Q: Which surface of the archaeal ribosomal protein eS24 does this minibinder cover? These are the two starting sequences.
Target, small ribosomal subunit protein eS24: MMKIIDRRENQLLNRVELNFSVTHEGKTTPSRSELIQTVAKMEPGCKPSLVVVKKVNTRFGQALTTGVAMVYNTREAMNVEAPYVLEKHAVEKEGEKEGEKEGEGDADNSGGEN
Binder, starting design: SKEERKIRRIRRLLRRMRRKTRRMRRLERLAIRKIRNTIRNSPKGSRRALRLIRLLIEDLARSQREHRREMRELRERIIRIALEQ

In silico complex, binder last:
Amino acid sequence: MMKIIDRRENQLLNRVELNFSVTHEGKTTPSRSELIQTVAKMEPGCKPSLVVVKKVNTRFGQALTTGVAMVYNTREAMNVEAPYVLEKHAVEKEGEKEGEKEGEGDADNSGGEN
Amino acid sequence: SKEERKIRRIRRLLRRMRRKTRRMRRLERLAIRKIRNTIRNSPKGSRRALRLIRLLIEDLARSQREHRREMRELRERIIRIALEQ
């Protein structure tokens, strides 16, 4: 069961900041995707794609997971997040097919230097 | 060499500090823009506008405190690298 410990609106960053805890006795530690979906259900009008979860900490032996969820109002507001954070959350994007690439792994796109 | 690796590590930390400072400057400009927009879009003497301005300043202050903490940590790491044997 997720509980929102503290809810704060950030007018500068255009987001809601939620401190949460989840008790999960007898269950496995919730995944990032599960946390995102639960936050989206608890925050009205929230799209899971606009949720970033940070500082997730699970205490062994207590079945307790805590963390912070940032619920952005717009996708543009999410641009304040570091790229690696956005990449971690990108698994929620639609399942865009990668398959049009010819399947030779990456011999061809090795020049990804910028 | 060991010294060359230290210098590269320090340069990387300095680049990170510069990026964080540029980000903080963008946040400050954003705050100023939002405050100006709040004033422009509000009736004269609006208490709602004054409350929003207060919240924007408080939010900015939190970001500035976090930035100062991050900068201090990066400076301390640079010093530790410089003192390594």

A: Mainly a strand-and-loop patch around the target's Gln11 and Leu12. In the binder's first helix, Leu30 and Lys34 meet Leu12, and Lys34 also hydrogen-bonds to the backbone of Gln11 and Leu12. In its second helix, Leu52, Leu55 and Leu56 rest against Gln11, while Leu56 and Leu60 cover Leu12. Asp59 touches Asn10 and hydrogen-bonds to the backbone of Gln11 and Leu12. Arg62 lies against the target's Arg8, an uneasy pairing of like charges. All of this, including every effect on binding discussed below, is estimated from modelled structures and has yet to be tested by experiment.

Q: Take the starting design as the baseline. How should the variant with leucine in place of Arg26, in the first helix, be ranked against it in binding the target?

A: Level with the baseline, by prediction, so the baseline stays. Arg26 has no steady contact with the target, and neither does the leucine, although the modelled pose shifts. With no contact lost or gained here, a neutral result is unsurprising.

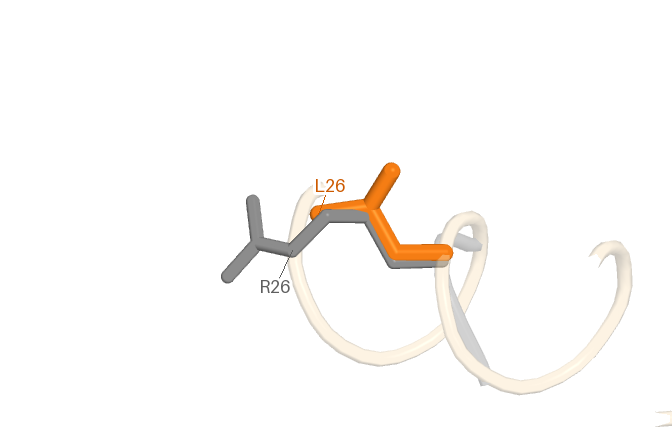
Leucine in place of Arg26, with the old side chain in gray and the new one in orange; no target residue, which would be blue, is close enough to be drawn. These views use one predicted model apiece and draw its polar contacts as dashes; a bond that most other predictions lack is treated as absent in the text.

Q: Does the variant with serine in place of Arg23, also in the first helix, bind the target less or more avidly than the baseline?

A: Equally avidly, according to the predictions, and the mutation is not carried forward. Arg23 only grazes the target's Val80, and serine has no steady contact at all. The pose moves somewhat. Trading a long charged side chain for a small polar one probably costs little where the original does so little.

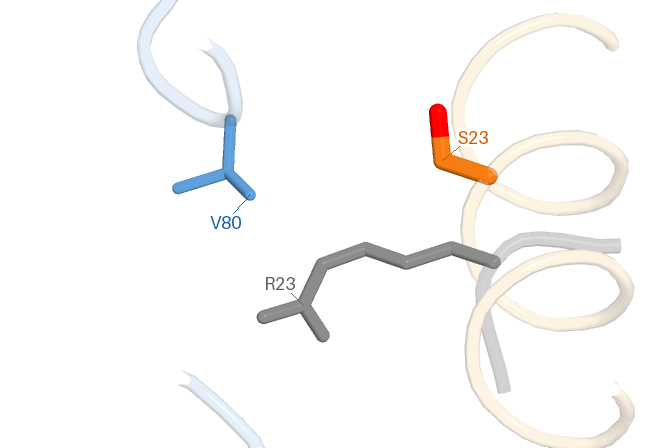
Serine in place of Arg23, shown with the target's Val80.

Q: What does lysine in place of Arg62, in the second helix, do to how well the binder recognises the target?

A: Predicted recognition looks essentially the same, and the baseline keeps its arginine. Arg62 lies against the target's Arg8 despite their matching charges. Lysine remains near Arg8 and forms a salt bridge with the target's Glu17 in a shifted pose. Both side chains are positive, which may be why the exchange is tolerated.

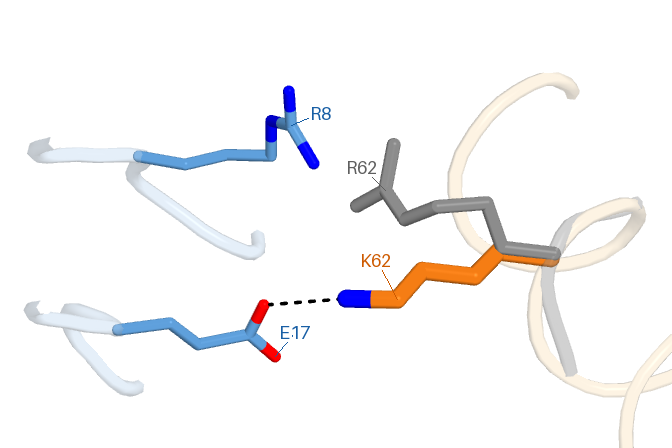
Lysine in place of Arg62, shown with the target's Arg8 and Glu17.

Q: Back to position 23. How should histidine in place of Arg23 be ranked against the baseline?

A: Level with it again, as far as the models can tell, so Arg23 stays. Histidine makes the same glancing contact with the target's Val80 as arginine does, though the pose shifts. In this background, position 23 seems to carry little of the interface, whichever of the three residues fills it.

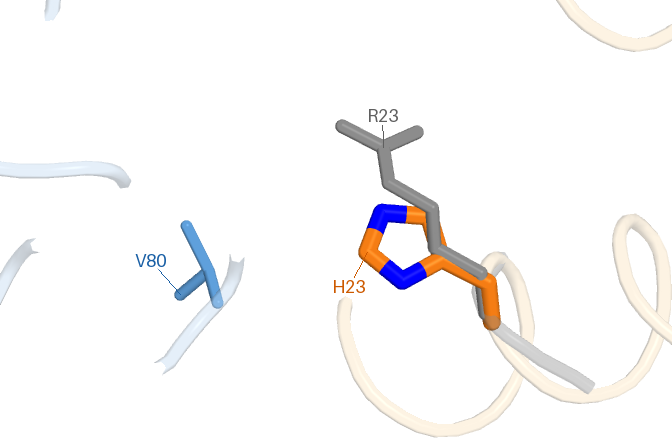
Histidine in place of Arg23, shown with the target's Val80.

Q: Asp59 sits in the second helix, facing the Gln11 and Leu12 patch. With tyrosine in its place, does the binder hold the target less or more avidly?

A: Far less avidly, the predictions say, and the baseline is unchanged. Asp59 touches Asn10 and hydrogen-bonds to the backbone of Gln11 and Leu12. With tyrosine, the model no longer settles on a trustworthy pose, so no new contacts can be read. A bulky aromatic side chain probably cannot stand in for a small, charged one here.

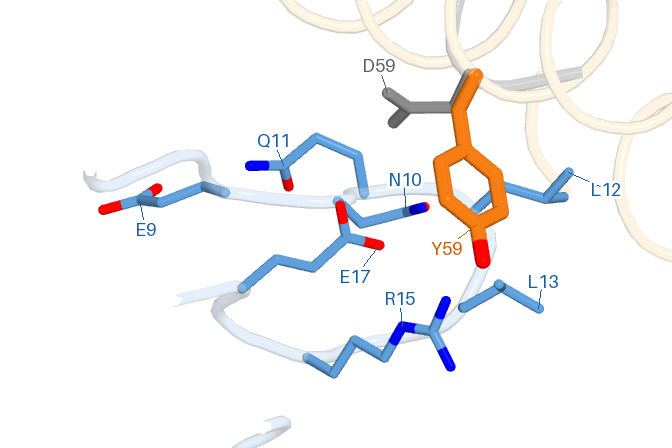
Tyrosine in place of Asp59, shown with target residues including Asn10, Gln11 and Leu12.

Q: And glutamate in place of Lys34, in the first helix: how does that affect recognition of the target?

A: Recognition suffers badly in the predictions, and the mutation is dropped. Lys34 hydrogen-bonds to the backbone of Gln11 and Leu12 and lies along Leu12. The glutamate variant has no dependable modelled pose. Reversing the charge is the likely culprit, since it replaces the group that makes those hydrogen bonds.

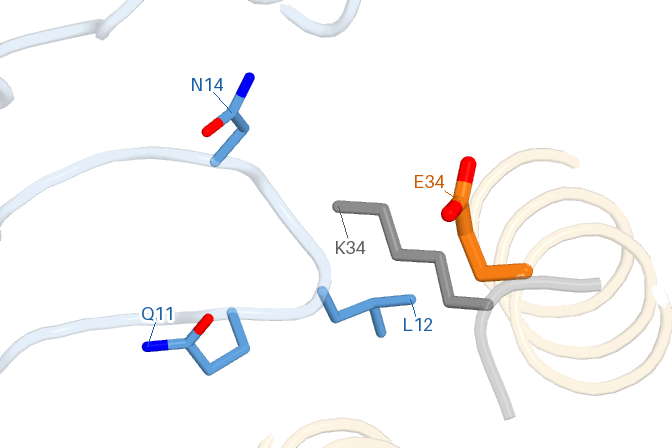
Glutamate in place of Lys34, shown with the target's Gln11, Leu12 and Asn14.

Q: Now two mutations together: isoleucine in place of Leu27, in the first helix, and glutamate in place of Arg69, in the second. Where does this variant rank against the baseline?

A: Above it, by prediction, so both mutations are carried forward. Leu27 only brushes the target's Leu12 and Leu13, whereas isoleucine packs against both and also Val80. Position 69 has no steady target contact before or after. The pose shifts, and Arg62 gains a salt bridge with Glu17. Closer nonpolar contact at position 27 may help, but the pair is never separated, so neither mutation can claim the gain.

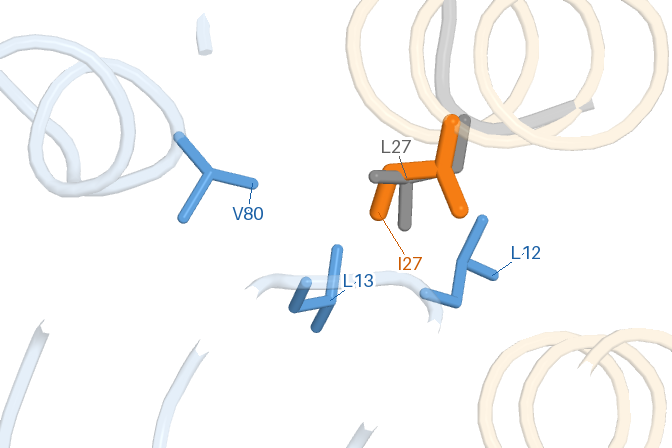
Isoleucine in place of Leu27, made together with glutamate in place of Arg69, shown with the target's Leu12, Leu13 and Val80.

Q: With that pair in the baseline, does glutamine in place of Leu55, in the second helix, make binding less or more avid?

A: Neither: the variant is expected to bind equally avidly, and Leu55 stays. Leucine and glutamine both rest against the target's Gln11. The pose shifts and the salt bridge between Arg62 and Glu17 disappears, without a visible penalty. A polar neighbour such as Gln11 plausibly accepts either side chain.

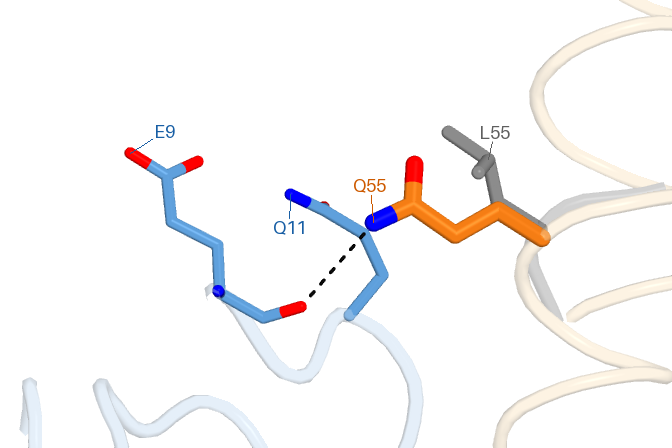
Glutamine in place of Leu55, shown with the target's Glu9 and Gln11.

Q: Arg19 sits near the start of the first helix. What does glutamine in its place do to recognition of the target?

A: Predicted recognition improves, and glutamine joins the baseline. Arg19 forms a salt bridge with the target's Asp108. Glutamine instead lies against Pro83 and Tyr84 and hydrogen-bonds to the backbone of Tyr84. As the pose shifts, Arg16 and Lys20 also come to rest on Tyr84, though Lys20 now sits near the like-charged Lys54. Arg23 loses a hydrogen bond to the backbone of Val80, and Ile27 loses its packing on Leu12. The broader contact around Tyr84 probably outweighs these losses.

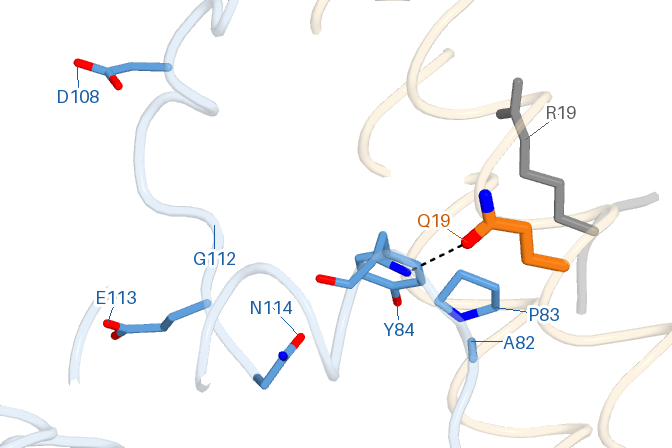
Glutamine in place of Arg19, shown with target residues including Pro83, Tyr84 and Asp108.

Q: Glu66, in the second helix, is close to the target's Glu17. How should glutamine in place of Glu66 be ranked against the new baseline?

A: Below it, in the predictions, so Glu66 stays. Glutamine hydrogen-bonds to the target's Arg15 and no longer sets two negative charges side by side. Elsewhere, Lys20 gains a hydrogen bond to Tyr84, Arg23 packs on Ala82, and Glu70 forms a salt bridge with Lys54. These contacts all look favourable, so they do not explain the drop.

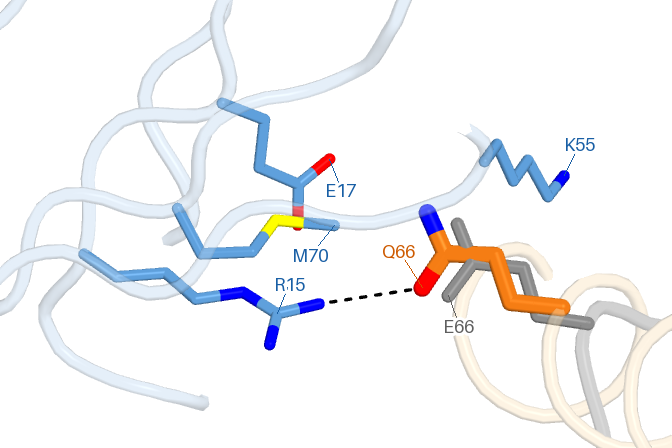
Glutamine in place of Glu66, shown with target residues including Arg15, Glu17 and Lys55.

Q: Lys44 lies in the loop between the two contacting helices. Is the variant with proline there a less or more avid binder?

A: Less avid, by prediction, and the mutation is set aside. Neither lysine nor proline has a steady contact with the target, and the only listed change is a new hydrogen bond between Lys20 and Tyr84. The contacts give no reason for the loss. Proline's rigidity might disturb the loop, but nothing here shows that.

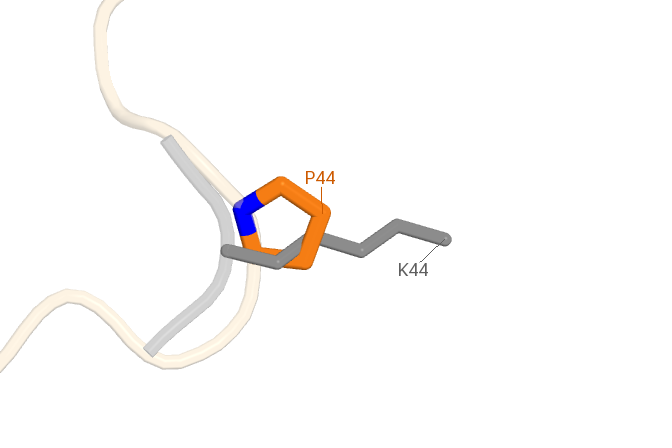
Proline in place of Lys44; no target residue is close enough to be drawn.

Q: What about glutamine in place of Glu70, further along the second helix? How does it affect recognition?

A: Recognition suffers in the models, so the baseline keeps Glu70. That residue only skims the target's Lys54, and glutamine has no steady contact. The pose also shifts: Arg16 loses Tyr84, and Gln19 loses both its packing on Pro83 and its hydrogen bond to the backbone of Tyr84. Removing a negative charge near a lysine may contribute.

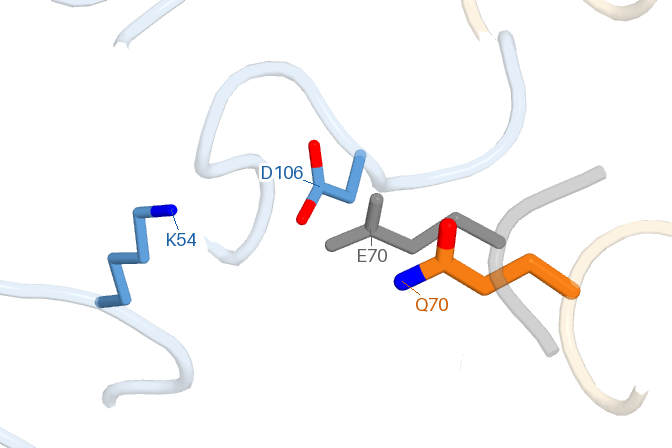
Glutamine in place of Glu70, shown with the target's Lys54 and Asp106.

Q: Position 59 again, this time with threonine in place of Asp59. Where does the variant rank?

A: Far below the baseline, according to the predictions, and Asp59 is kept. Aspartate touches Asn10 and Leu12 and hydrogen-bonds to the backbone of Gln11 and Leu12; threonine retains only the contact with Leu12. The pose shifts and Leu56 loses Gln11. New hydrogen bonds from Lys20 to Tyr84 and from Arg26 to the backbone of Asn79 do not make up for this, nor does relief of the like-charge pairs at Lys20 and Glu66. The lost backbone hydrogen bonds are the likeliest reason, which also fits the tyrosine variant.

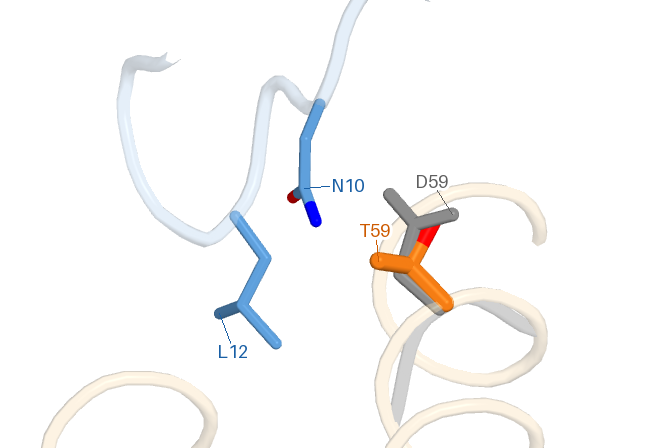
Threonine in place of Asp59, shown with the target's Asn10 and Leu12.

Q: Arg16, in the first helix, now rests on the target's Tyr84. Does glutamate in its place give less or more avid binding?

A: Less avid binding is predicted, and Arg16 stays. Glutamate makes no steady contact with the target. The pose shifts, and Gln19 loses Pro83, Tyr84 and its hydrogen bond to the backbone of Tyr84. A long, positive side chain probably suits the aromatic ring better than a shorter, negative one.

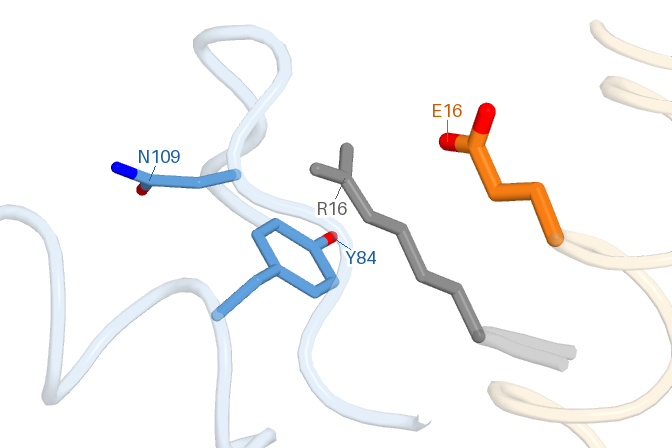
Glutamate in place of Arg16, shown with the target's Tyr84 and Asn109.

Q: Leu56 lies in the second helix, against Gln11 and Leu12. What does lysine in its place do to recognition?

A: Recognition is predicted to suffer severely, so the mutation goes no further. Leucine covers both target residues, whereas the lysine variant yields no pose the model can stand behind. Putting a charge against nonpolar Leu12 is the probable problem.

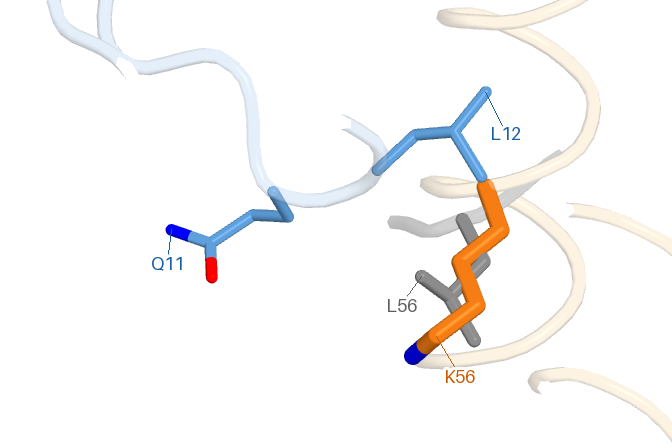
Lysine in place of Leu56, shown with the target's Gln11 and Leu12.

Q: Serine in place of Arg23 now returns, on a baseline that carries Ile27, Glu69 and Gln19. How does it rank this time?

A: Above the baseline, by prediction, so serine is carried forward. Here Arg23 forms a salt bridge with the target's Glu81 but also crowds the positive Arg15 and Lys54. Serine gives up that salt bridge and hydrogen-bonds to the backbone of Val80. Arg26 switches its hydrogen bond from the backbone of Val80 to that of Asn79, and Glu66 is no longer close to Glu17. Relief from like charges may explain the gain. In the starting design, where Arg23 merely grazes Val80, there is no such crowding to relieve.

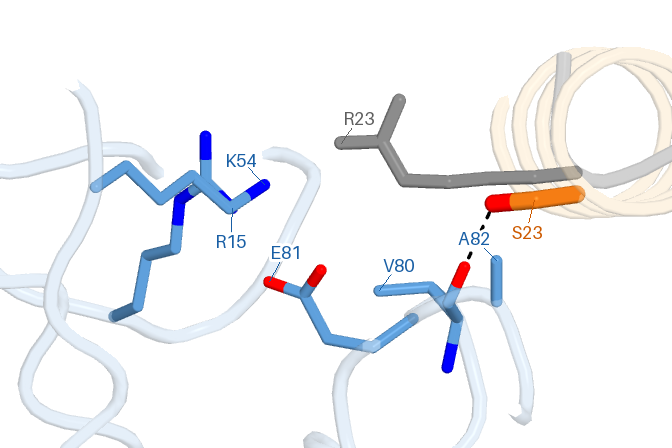
Serine in place of Arg23 on the later baseline, shown with target residues including Arg15, Lys54, Val80 and Glu81.

Q: Does histidine in place of Lys20, in the first helix, make the binder less or more avid?

A: It should bind equally avidly, the models suggest, and Lys20 remains. Both side chains lie against the target's Ala82 and Tyr84. Histidine adds a hydrogen bond to Tyr84 and avoids lysine's like-charge approach to Lys54, yet no overall gain appears. The shared contacts may be what counts.

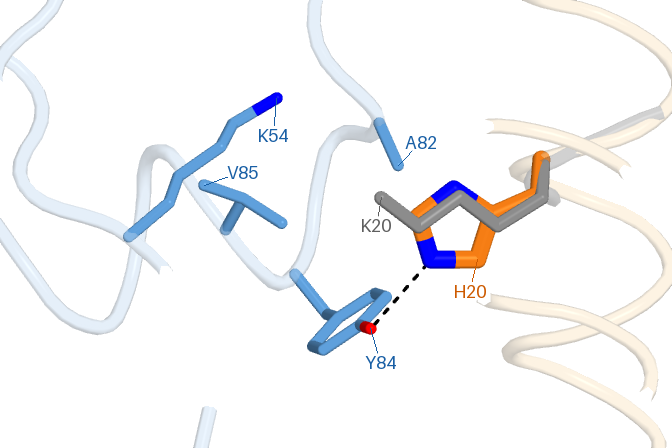
Histidine in place of Lys20, shown with target residues including Lys54, Ala82 and Tyr84.

Q: And proline in place of Leu56, in the middle of the second helix's contact face: what happens to recognition?

A: Predicted recognition suffers, and Leu56 stays. Proline just reaches Leu12 and loses Gln11. In the first helix, Leu30 loses its packing on Leu12, while Lys34 loses its hydrogen bonds to the backbone of Leu12 and to Asn14. Proline is both smaller than leucine and a poor fit within a helix, so either property could be responsible.

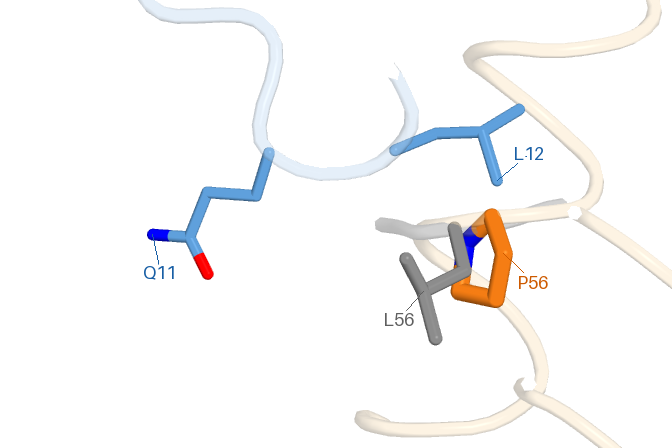
Proline in place of Leu56, shown with the target's Gln11 and Leu12.

Q: Which design is the overall best, then, and how does it differ from the start?

A: It is the baseline with Gln19, Ser23, Ile27 and Glu69, predicted to bind far better than the starting design, with a confidently modelled interface.
Final design: SKEERKIRRIRRLLRRMRQKTRSMRRIERLAIRKIRNTIRNSPKGSRRALRLIRLLIEDLARSQREHREEMRELRERIIRIALEQ

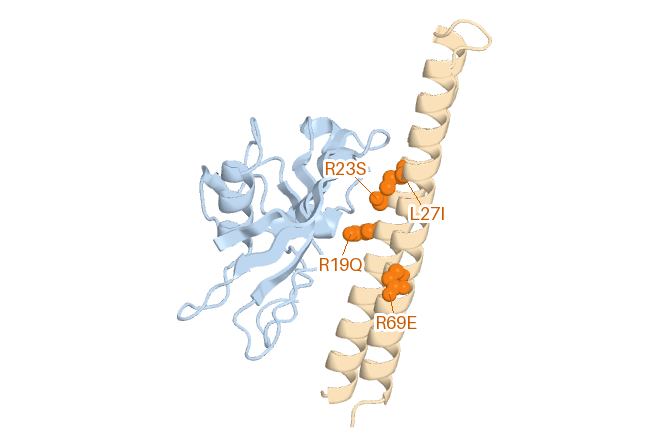
The whole final complex, with the target in pale blue, the binder in pale orange and the side chains that differ from the start as orange spheres.

Q: What does this target want from a binder?

A: The predictions favor a nonpolar centre framed by precise polar contacts. Around the target's Leu12, keep leucine at position 56, where lysine and proline both lose out, with Leu30 and Leu60 beside it. Keep Asp59 and Lys34 for their hydrogen bonds to the backbone of Gln11 and Leu12; every substitute tried at either position fares far worse.

Around Tyr84, the predictions favor glutamine at 19 and a long, positive side chain rather than glutamate at 16, while lysine and histidine serve equally at 20. Serine at 23 helps once the helix sits close to Arg15 and Lys54, but not in the starting design. Isoleucine at 27 reaches Leu13 and Val80, though its benefit is untangled from neither Glu69 nor the shift in pose.

Glutamate is preferred to glutamine at 66 and 70, near the target's lysines, although the contacts explain this only partly. Avoid charge against Leu12, reversed charge at 34 or 16, and proline at 44 or 56. Positions 55 and 62 tolerate the single swaps tried, so they look like freer places to vary.